The target is a MoaD/ThiS family protein from Myxococcia. The site considered here spans a helix, neighbouring strands and nearby loops, and the binder is a nanobody of 113 residues.

Target sequence: MCWQTWRTILKVKASFFGPIKRPWPEQSRQLEVGEGCTVEQLLSGLGYSPQDMRRVAVVRNGKRASLGTGLEEGDDLRFVLLAGGG

Starting nanobody: QVQLQESGGGLVQPGGSLRLSCAASGTTFRIGKTGWYRQAPGKERELVASITPFGDIKYAESVEGRFTISRDNVKNTLYLQMNSLKPEDTAMYYCRDFFTGSWGQGTQVTVSS

Here is the predicted structure of the unmutated complex.
Amino acid sequence: MCWQTWRTILKVKASFFGPIKRPWPEQSRQLEVGEGCTVEQLLSGLGYSPQDMRRVAVVRNGKRASLGTGLEEGDDLRFVLLAGGG
Amino acid sequence: QVQLQESGGGLVQPGGSLRLSCAASGTTFRIGKTGWYRQAPGKERELVASITPFGDIKYAESVEGRFTISRDNVKNTLYLQMNSLKPEDTAMYYCRDFFTGSWGQGTQVTVSS
């Protein structure tokens, strides 16, 4: 989980594309996360299960990123469903 | 920062009902996973129920069938309907926003004859 005790709050943009389930009706939204939050922790806090996460690719600022990637102020995160085998 | 405020606790007889509420300010529970925890004296805090924005709900085995979690995204409020209350449900009940990791201050539920 992202936690916010003693830490700076960062603003990131999260967008969901394709047939992936969404935590809100609109395609994208700005979120506030704690410093040190990873992509995986963000998705877990939004309610995605580990199984959901295995089917998701994240593109951070135009580059493919891992679930372990730490978030930074102003990040643009795009989530897409992985197209089968890789 | 998110602020969570529980309410609705109290003293009730076995078999009775209570409805807990958790109002969130500074964030919305509709953007992430939320839930209820409880802590009885001498015990660790335990998850009672959780709900995701996708409608996925989980309950602790000890409360399934008796408790119902729900959320109102317009009012930004999380609820726990507790029916058929038992003495072992006596605890401080906390709401949690899993996205920020924040806890409320708690509301006491006491089930006693």

Numbering runs sequentially along each chain, without an antibody scheme. Every structure and every effect on binding described here comes from computation, not experiment. Each variant is made from the baseline, the best design so far, and compared with it.

The swap F99L changes a CDR3 residue that rests on target L31, L42, G45 and L46. Would one expect weaker binding than in the starting design? No, better binding is predicted, and this variant becomes the baseline. Leucine keeps those neighbours and adds target V33. The pose shifts, bringing binder T100 against target I9 and E32 and breaking a salt bridge from binder D56 to target K21. The smaller side chain may let CDR3 settle more comfortably.

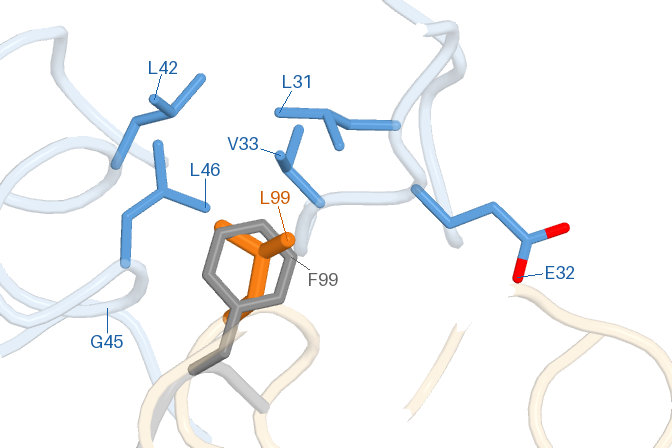
F99L is shown with the old side chain in gray, the new one in orange, and target residues including L31, V33, L42 and L46 in blue. Each close-up shows one of several predicted models, with close polar atoms joined by dashes; a bond that most other predictions lack is treated as absent in the text.

In CDR1, binder G32 only grazes target G45 and L46. Before G32Y goes on an order sheet, does it hurt binding? No, it is predicted to be essentially neutral, so the baseline keeps glycine. Tyrosine reaches target P23, W24, L31 and L46 and hydrogen-bonds to R29. The cost of fitting a ring where glycine sat may cancel these gains.

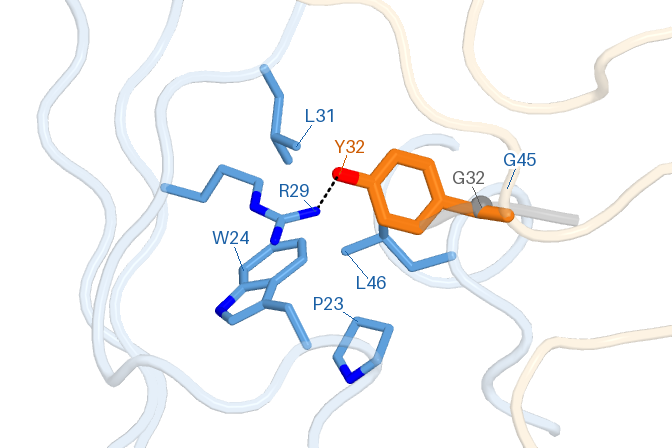
G32Y is shown with target P23, W24, R29, L31 and L46.

Binder T52, in CDR2, lies against target G47. What is the outcome of T52D? A predicted reduction in binding, so threonine stays. Aspartate still touches G47, but binder L99 loses target L31. A charged group may be costly to strip of water this close to the target backbone.

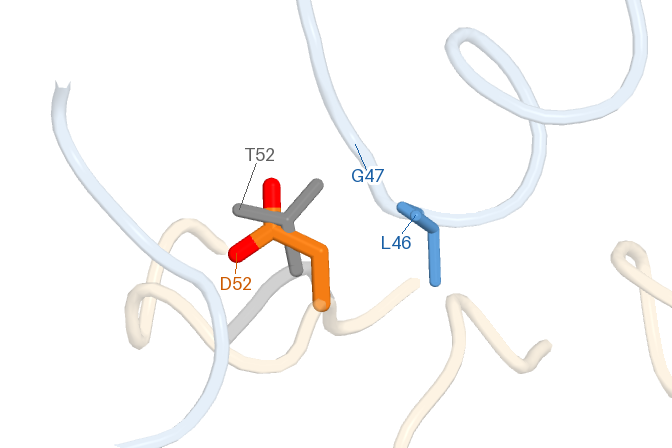
T52D appears beside target L46 and G47.

The next variant pairs I31H with K58D. Binder I31, in CDR1, leans on target W24 and R29, while K58, in CDR2, has no lasting contact. Does the pair damage binding? It doesn't; modelled binding improves, and both swaps join the baseline. Histidine keeps both neighbours and adds a hydrogen bond to R29, although binder L99 loses target L31 and V33, and binder Q1 loses target I9. D58 stays out of contact. The new bond is a plausible cause, but neither swap is tested alone.

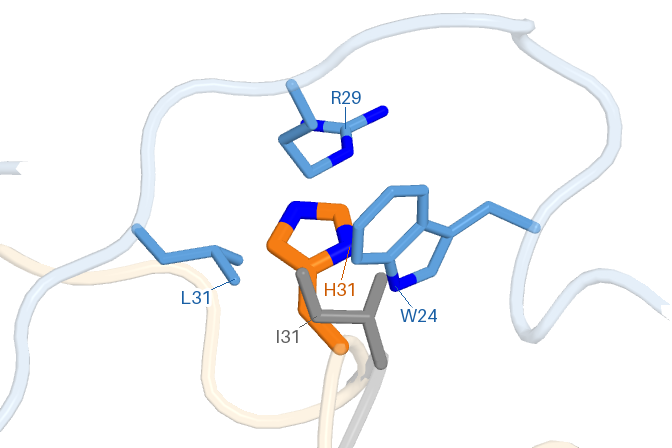
I31H is drawn with target W24, R29 and L31.

Binder K33, in CDR1, shares a backbone hydrogen bond with target G45, and R96, in CDR3, touches target W3. What verdict describes the predicted effect of K33F with R96N? Decline. It is a steep one, and neither swap is kept. The variant cannot be placed reliably on the target, so contacts cannot show which change is responsible.

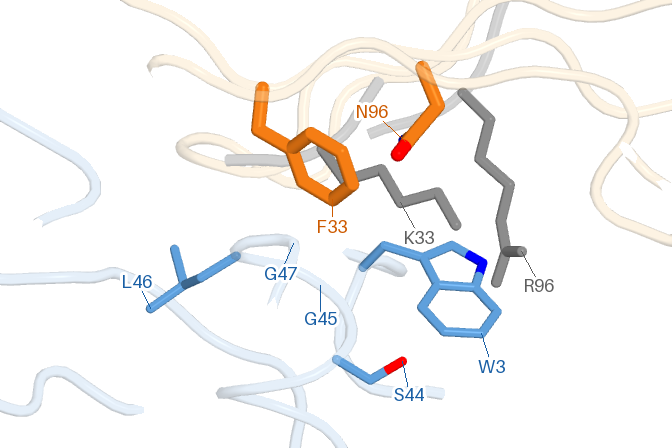
K33F and R96N are shown with target W3 and S44 through G47.

The ring of binder F54, in CDR2, nestles among target K21, R22, P23, G47 and Y48. Would one expect F54L to bind less well than the baseline? Yes, weaker binding is anticipated, and F54 remains. Leucine loses R22 while keeping the rest, and new contacts from binder K33 and P53 to the target helix do not make up the difference. A broad, flat ring probably fills this space better.

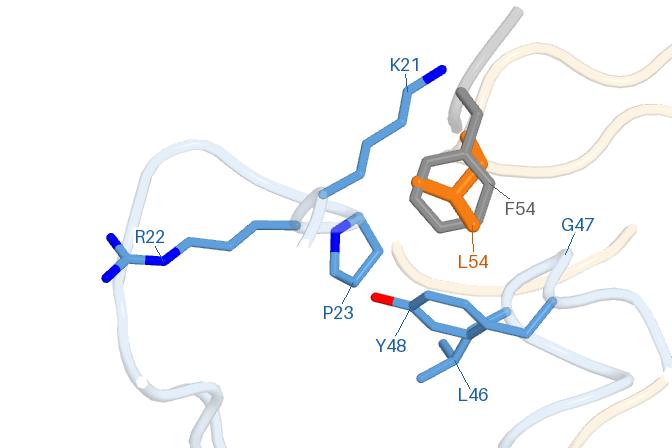
F54L is shown among target K21, R22, P23, G47 and Y48.

Binder L99 now rests on target G45 and L46. If we ordered L99A, would binding suffer? Yes, severely, according to the prediction, so leucine stays. No dependable pose emerges, but alanine's methyl group is probably too short to cover this stretch of helix.

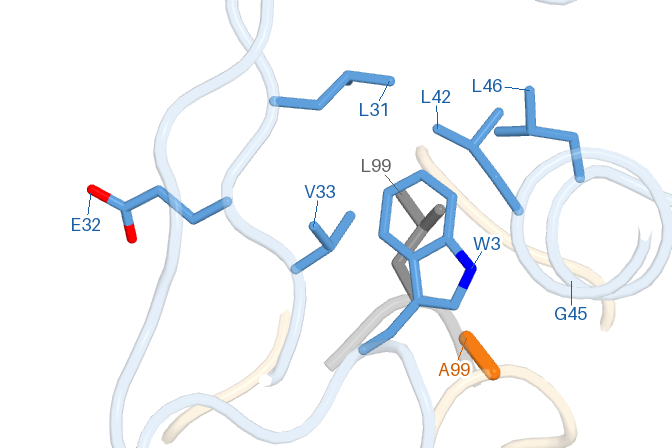
L99A appears with target L31, V33, L42, G45 and L46.

Binder P53, in CDR2, sits against target P23. What does P53M do to binding? It brings a large computed reduction and is set aside. The variant's position on the target is uncertain. Proline restricts the backbone, so it may hold the turn that presents binder F54 in a way flexible methionine cannot.

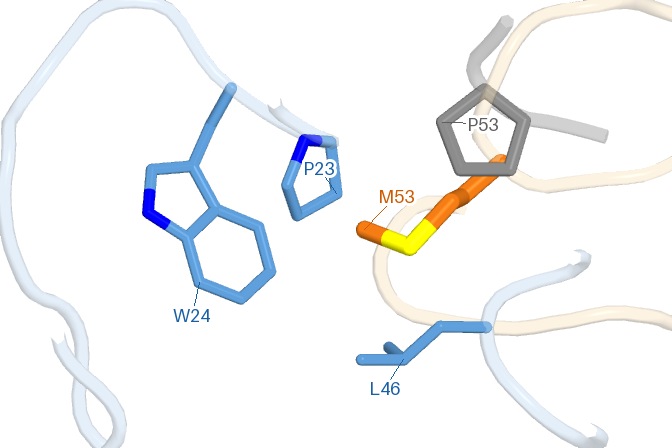
P53M is drawn beside target P23, W24 and L46.

F54Y adds a hydroxyl to the binder ring lying between target K21, R22 and P23 in one loop and G47 and Y48 in another. Does it damage binding? It does; predicted binding falls sharply, and the baseline stands. Tyrosine touches only target P23 and W24, and binder H31 loses W24. The original niche may lack either room or a hydrogen-bond partner for the hydroxyl.

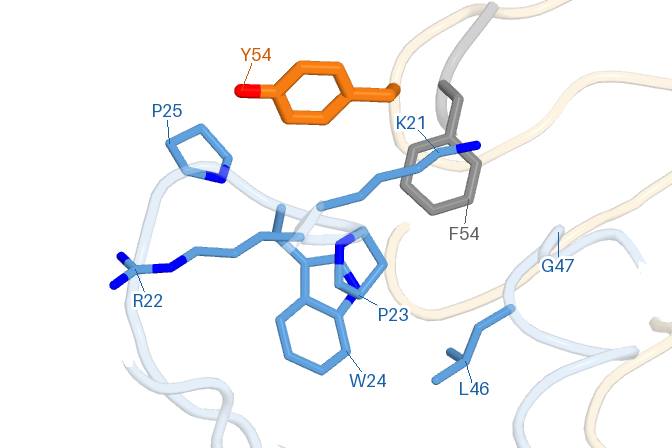
F54Y is shown with target K21, R22, P23, W24 and G47.

Binder G32 brushes target G45 and L46, the same residues that L99 rests on. What is expected from G32S together with L99F? Decline. The predicted loss is large, and both swaps are dropped. No trustworthy pose is available to explain it, though enlarging two residues that face the same spot could crowd it.

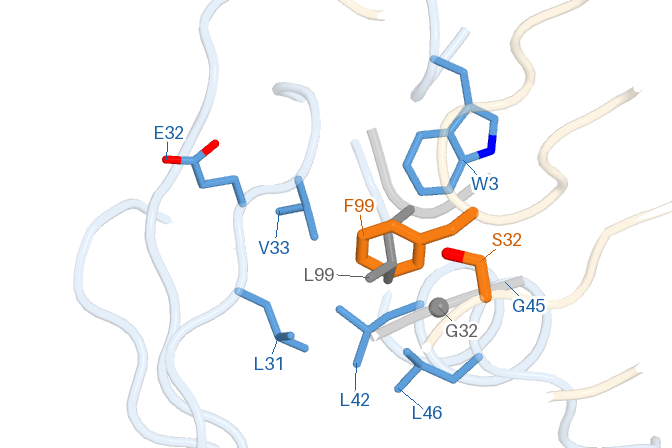
G32S and L99F appear with target L31, L42, G45 and L46.

In CDR2, binder T52 touches target G47, while D56 no longer has a steady partner. Would one anticipate weaker binding from T52I with D56E? Yes, much weaker binding is anticipated, and the baseline is unchanged. The modelling settles on no clear arrangement. Isoleucine may be too bulky beside G47, but its effect cannot be separated from that of the longer acid.

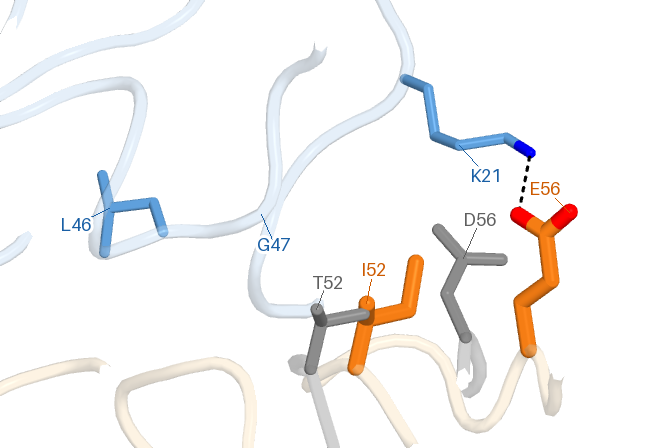
T52I and D56E are shown with target K21, L46 and G47.

Another variant combines F54R, replacing the binder ring between the two target loops, with D56V at the nearby position that lacks a steady contact. Before ordering it, should we expect harm? Yes, computed binding suffers greatly, and neither swap is kept. The pose shifts, with R54 touching target P23 and hydrogen-bonding to the backbone of R22 and P23. Binder H31 loses target W24 and its bond to R29, and binder T52 loses target G47. The new polar bonds seem a poor trade for the ring's packing, though valine may share the blame.

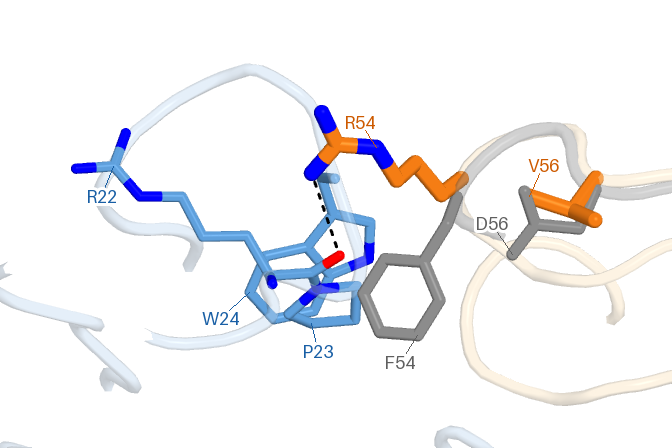
F54R and D56V are shown with target R22, P23 and W24, the old binder laid onto the new pose.

L99F alone restores the starting residue where binder leucine meets target G45 and L46. What is the binding outcome? A predicted reduction, so L99 is retained. The ring adds target L31 and V33, but binder T100 loses target I9 and E32. This mirrors the first variant and suggests that leucine's advantage lies partly in letting its neighbour reach the target. The loss is milder than with G32S included, implying that serine adds harm in that pairing.

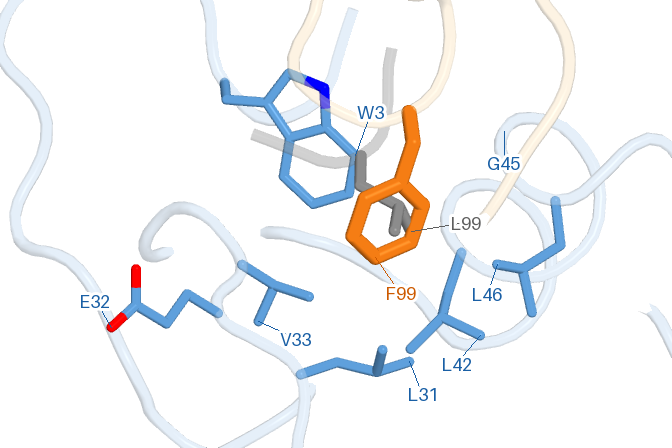
L99F is drawn with target L31, E32, V33, G45 and L46.

Binder R30, in CDR1, has no persistent contact with the target. Does R30S damage binding? It doesn't; predicted binding improves, and serine enters the baseline. S30 only skims target W24 and R29, while binder V2 gains target I9 and binder H31 trades packing against target W24 for L31. In the starting design, R30 lies near the likewise positive target R29, so relief of repulsion is a reasonable explanation.

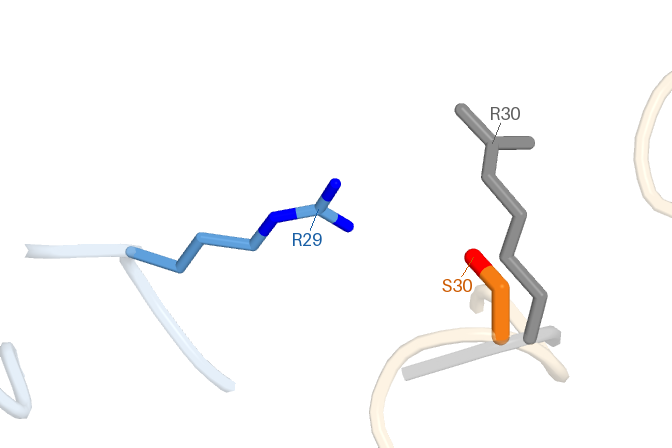
R30S appears next to target R29.

Binder K33 bonds through its backbone to target G45, and F54 still lies among target K21, R22, P23, G47 and Y48. Which word sums up K33Q with F54D? Decline. The computed drop is large, and the pair is discarded. No credible pose results. A small acid is probably a poor substitute for the ring, although the glutamine's share is unknown.

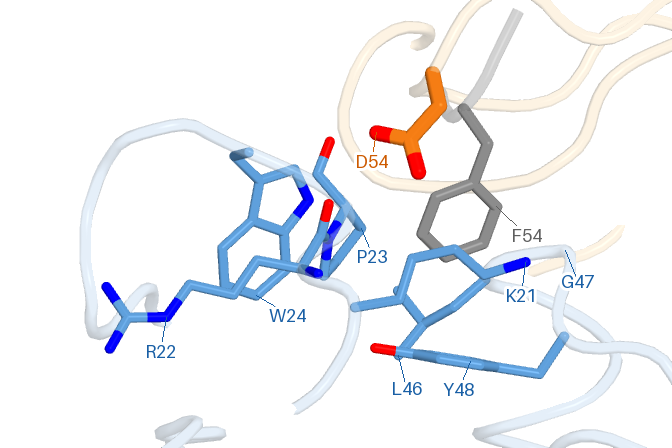
F54D is shown with target K21, R22, P23, G47 and Y48, the variant laid onto the earlier design's pose.

Binder H31 now touches target R29 and L31, hydrogen-bonds to R29, and has a backbone hydrogen bond with W24. Would one expect H31W to bind less well than the baseline? Yes, far weaker binding is expected, so histidine stays. Tryptophan lies against W24 and R29 without either bond. Binder L99 gains hydrophobic neighbours but loses a backbone bond to target G34, and binder V2 leaves target I9. The larger ring apparently disturbs the fit well beyond its own position.

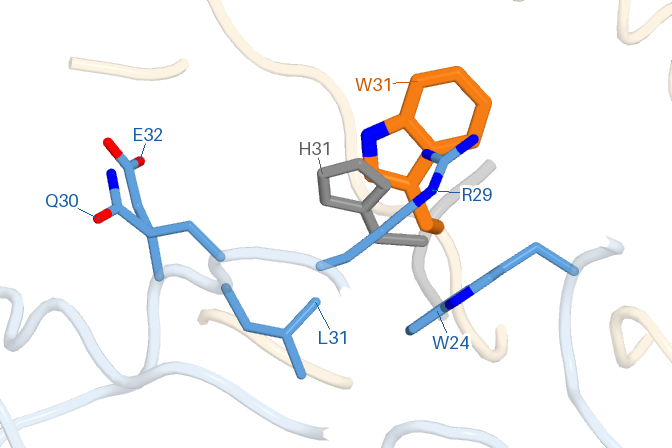
H31W is drawn with target W24, R29, Q30 and L31.

The best design overall carries F99L, I31H, K58D and R30S. It is predicted to bind far better than the starting nanobody, and its interface is modelled with confidence.

Final nanobody: QVQLQESGGGLVQPGGSLRLSCAASGTTFSHGKTGWYRQAPGKERELVASITPFGDIDYAESVEGRFTISRDNVKNTLYLQMNSLKPEDTAMYYCRDFLTGSWGQGTQVTVSS

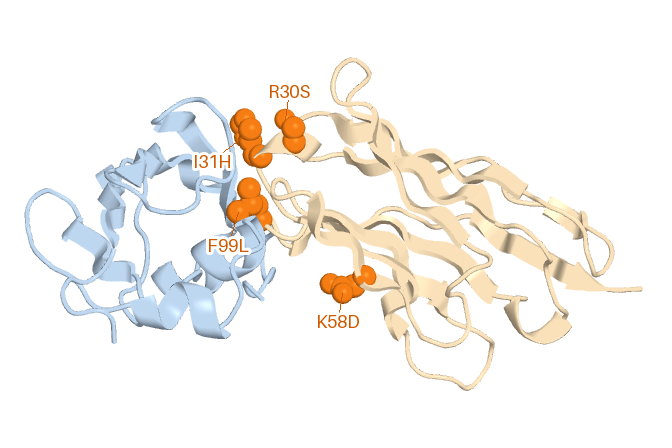
The whole final complex shows the target in pale blue and the binder in pale orange, with side chains that differ from the start as orange spheres.

What, then, does this target want from a binder? The predictions favor two hydrophobic anchors of particular size. One is phenylalanine at binder position 54, between the target loops bearing P23 and G47, where leucine does worse and tyrosine much worse. The other is leucine at binder position 99, against target G45 and L46, where alanine seems too small and phenylalanine seems to keep binder T100 from target I9 and E32.

Around these anchors, the predictions favor binder T52 and P53, a compact hydrogen-bonding residue such as H31 facing target R29, and a small neutral residue at position 30. Binder K33 and R96 are prudent to keep, and D58 is carried along, though each is changed only in a pair. The modelling argues against arginine at binder position 30, tryptophan at 31, aspartate at 52 and methionine at 53. It also gives no reward for extra contacts as such: a larger side chain that touches more of the target can leave predicted binding unchanged or weaker.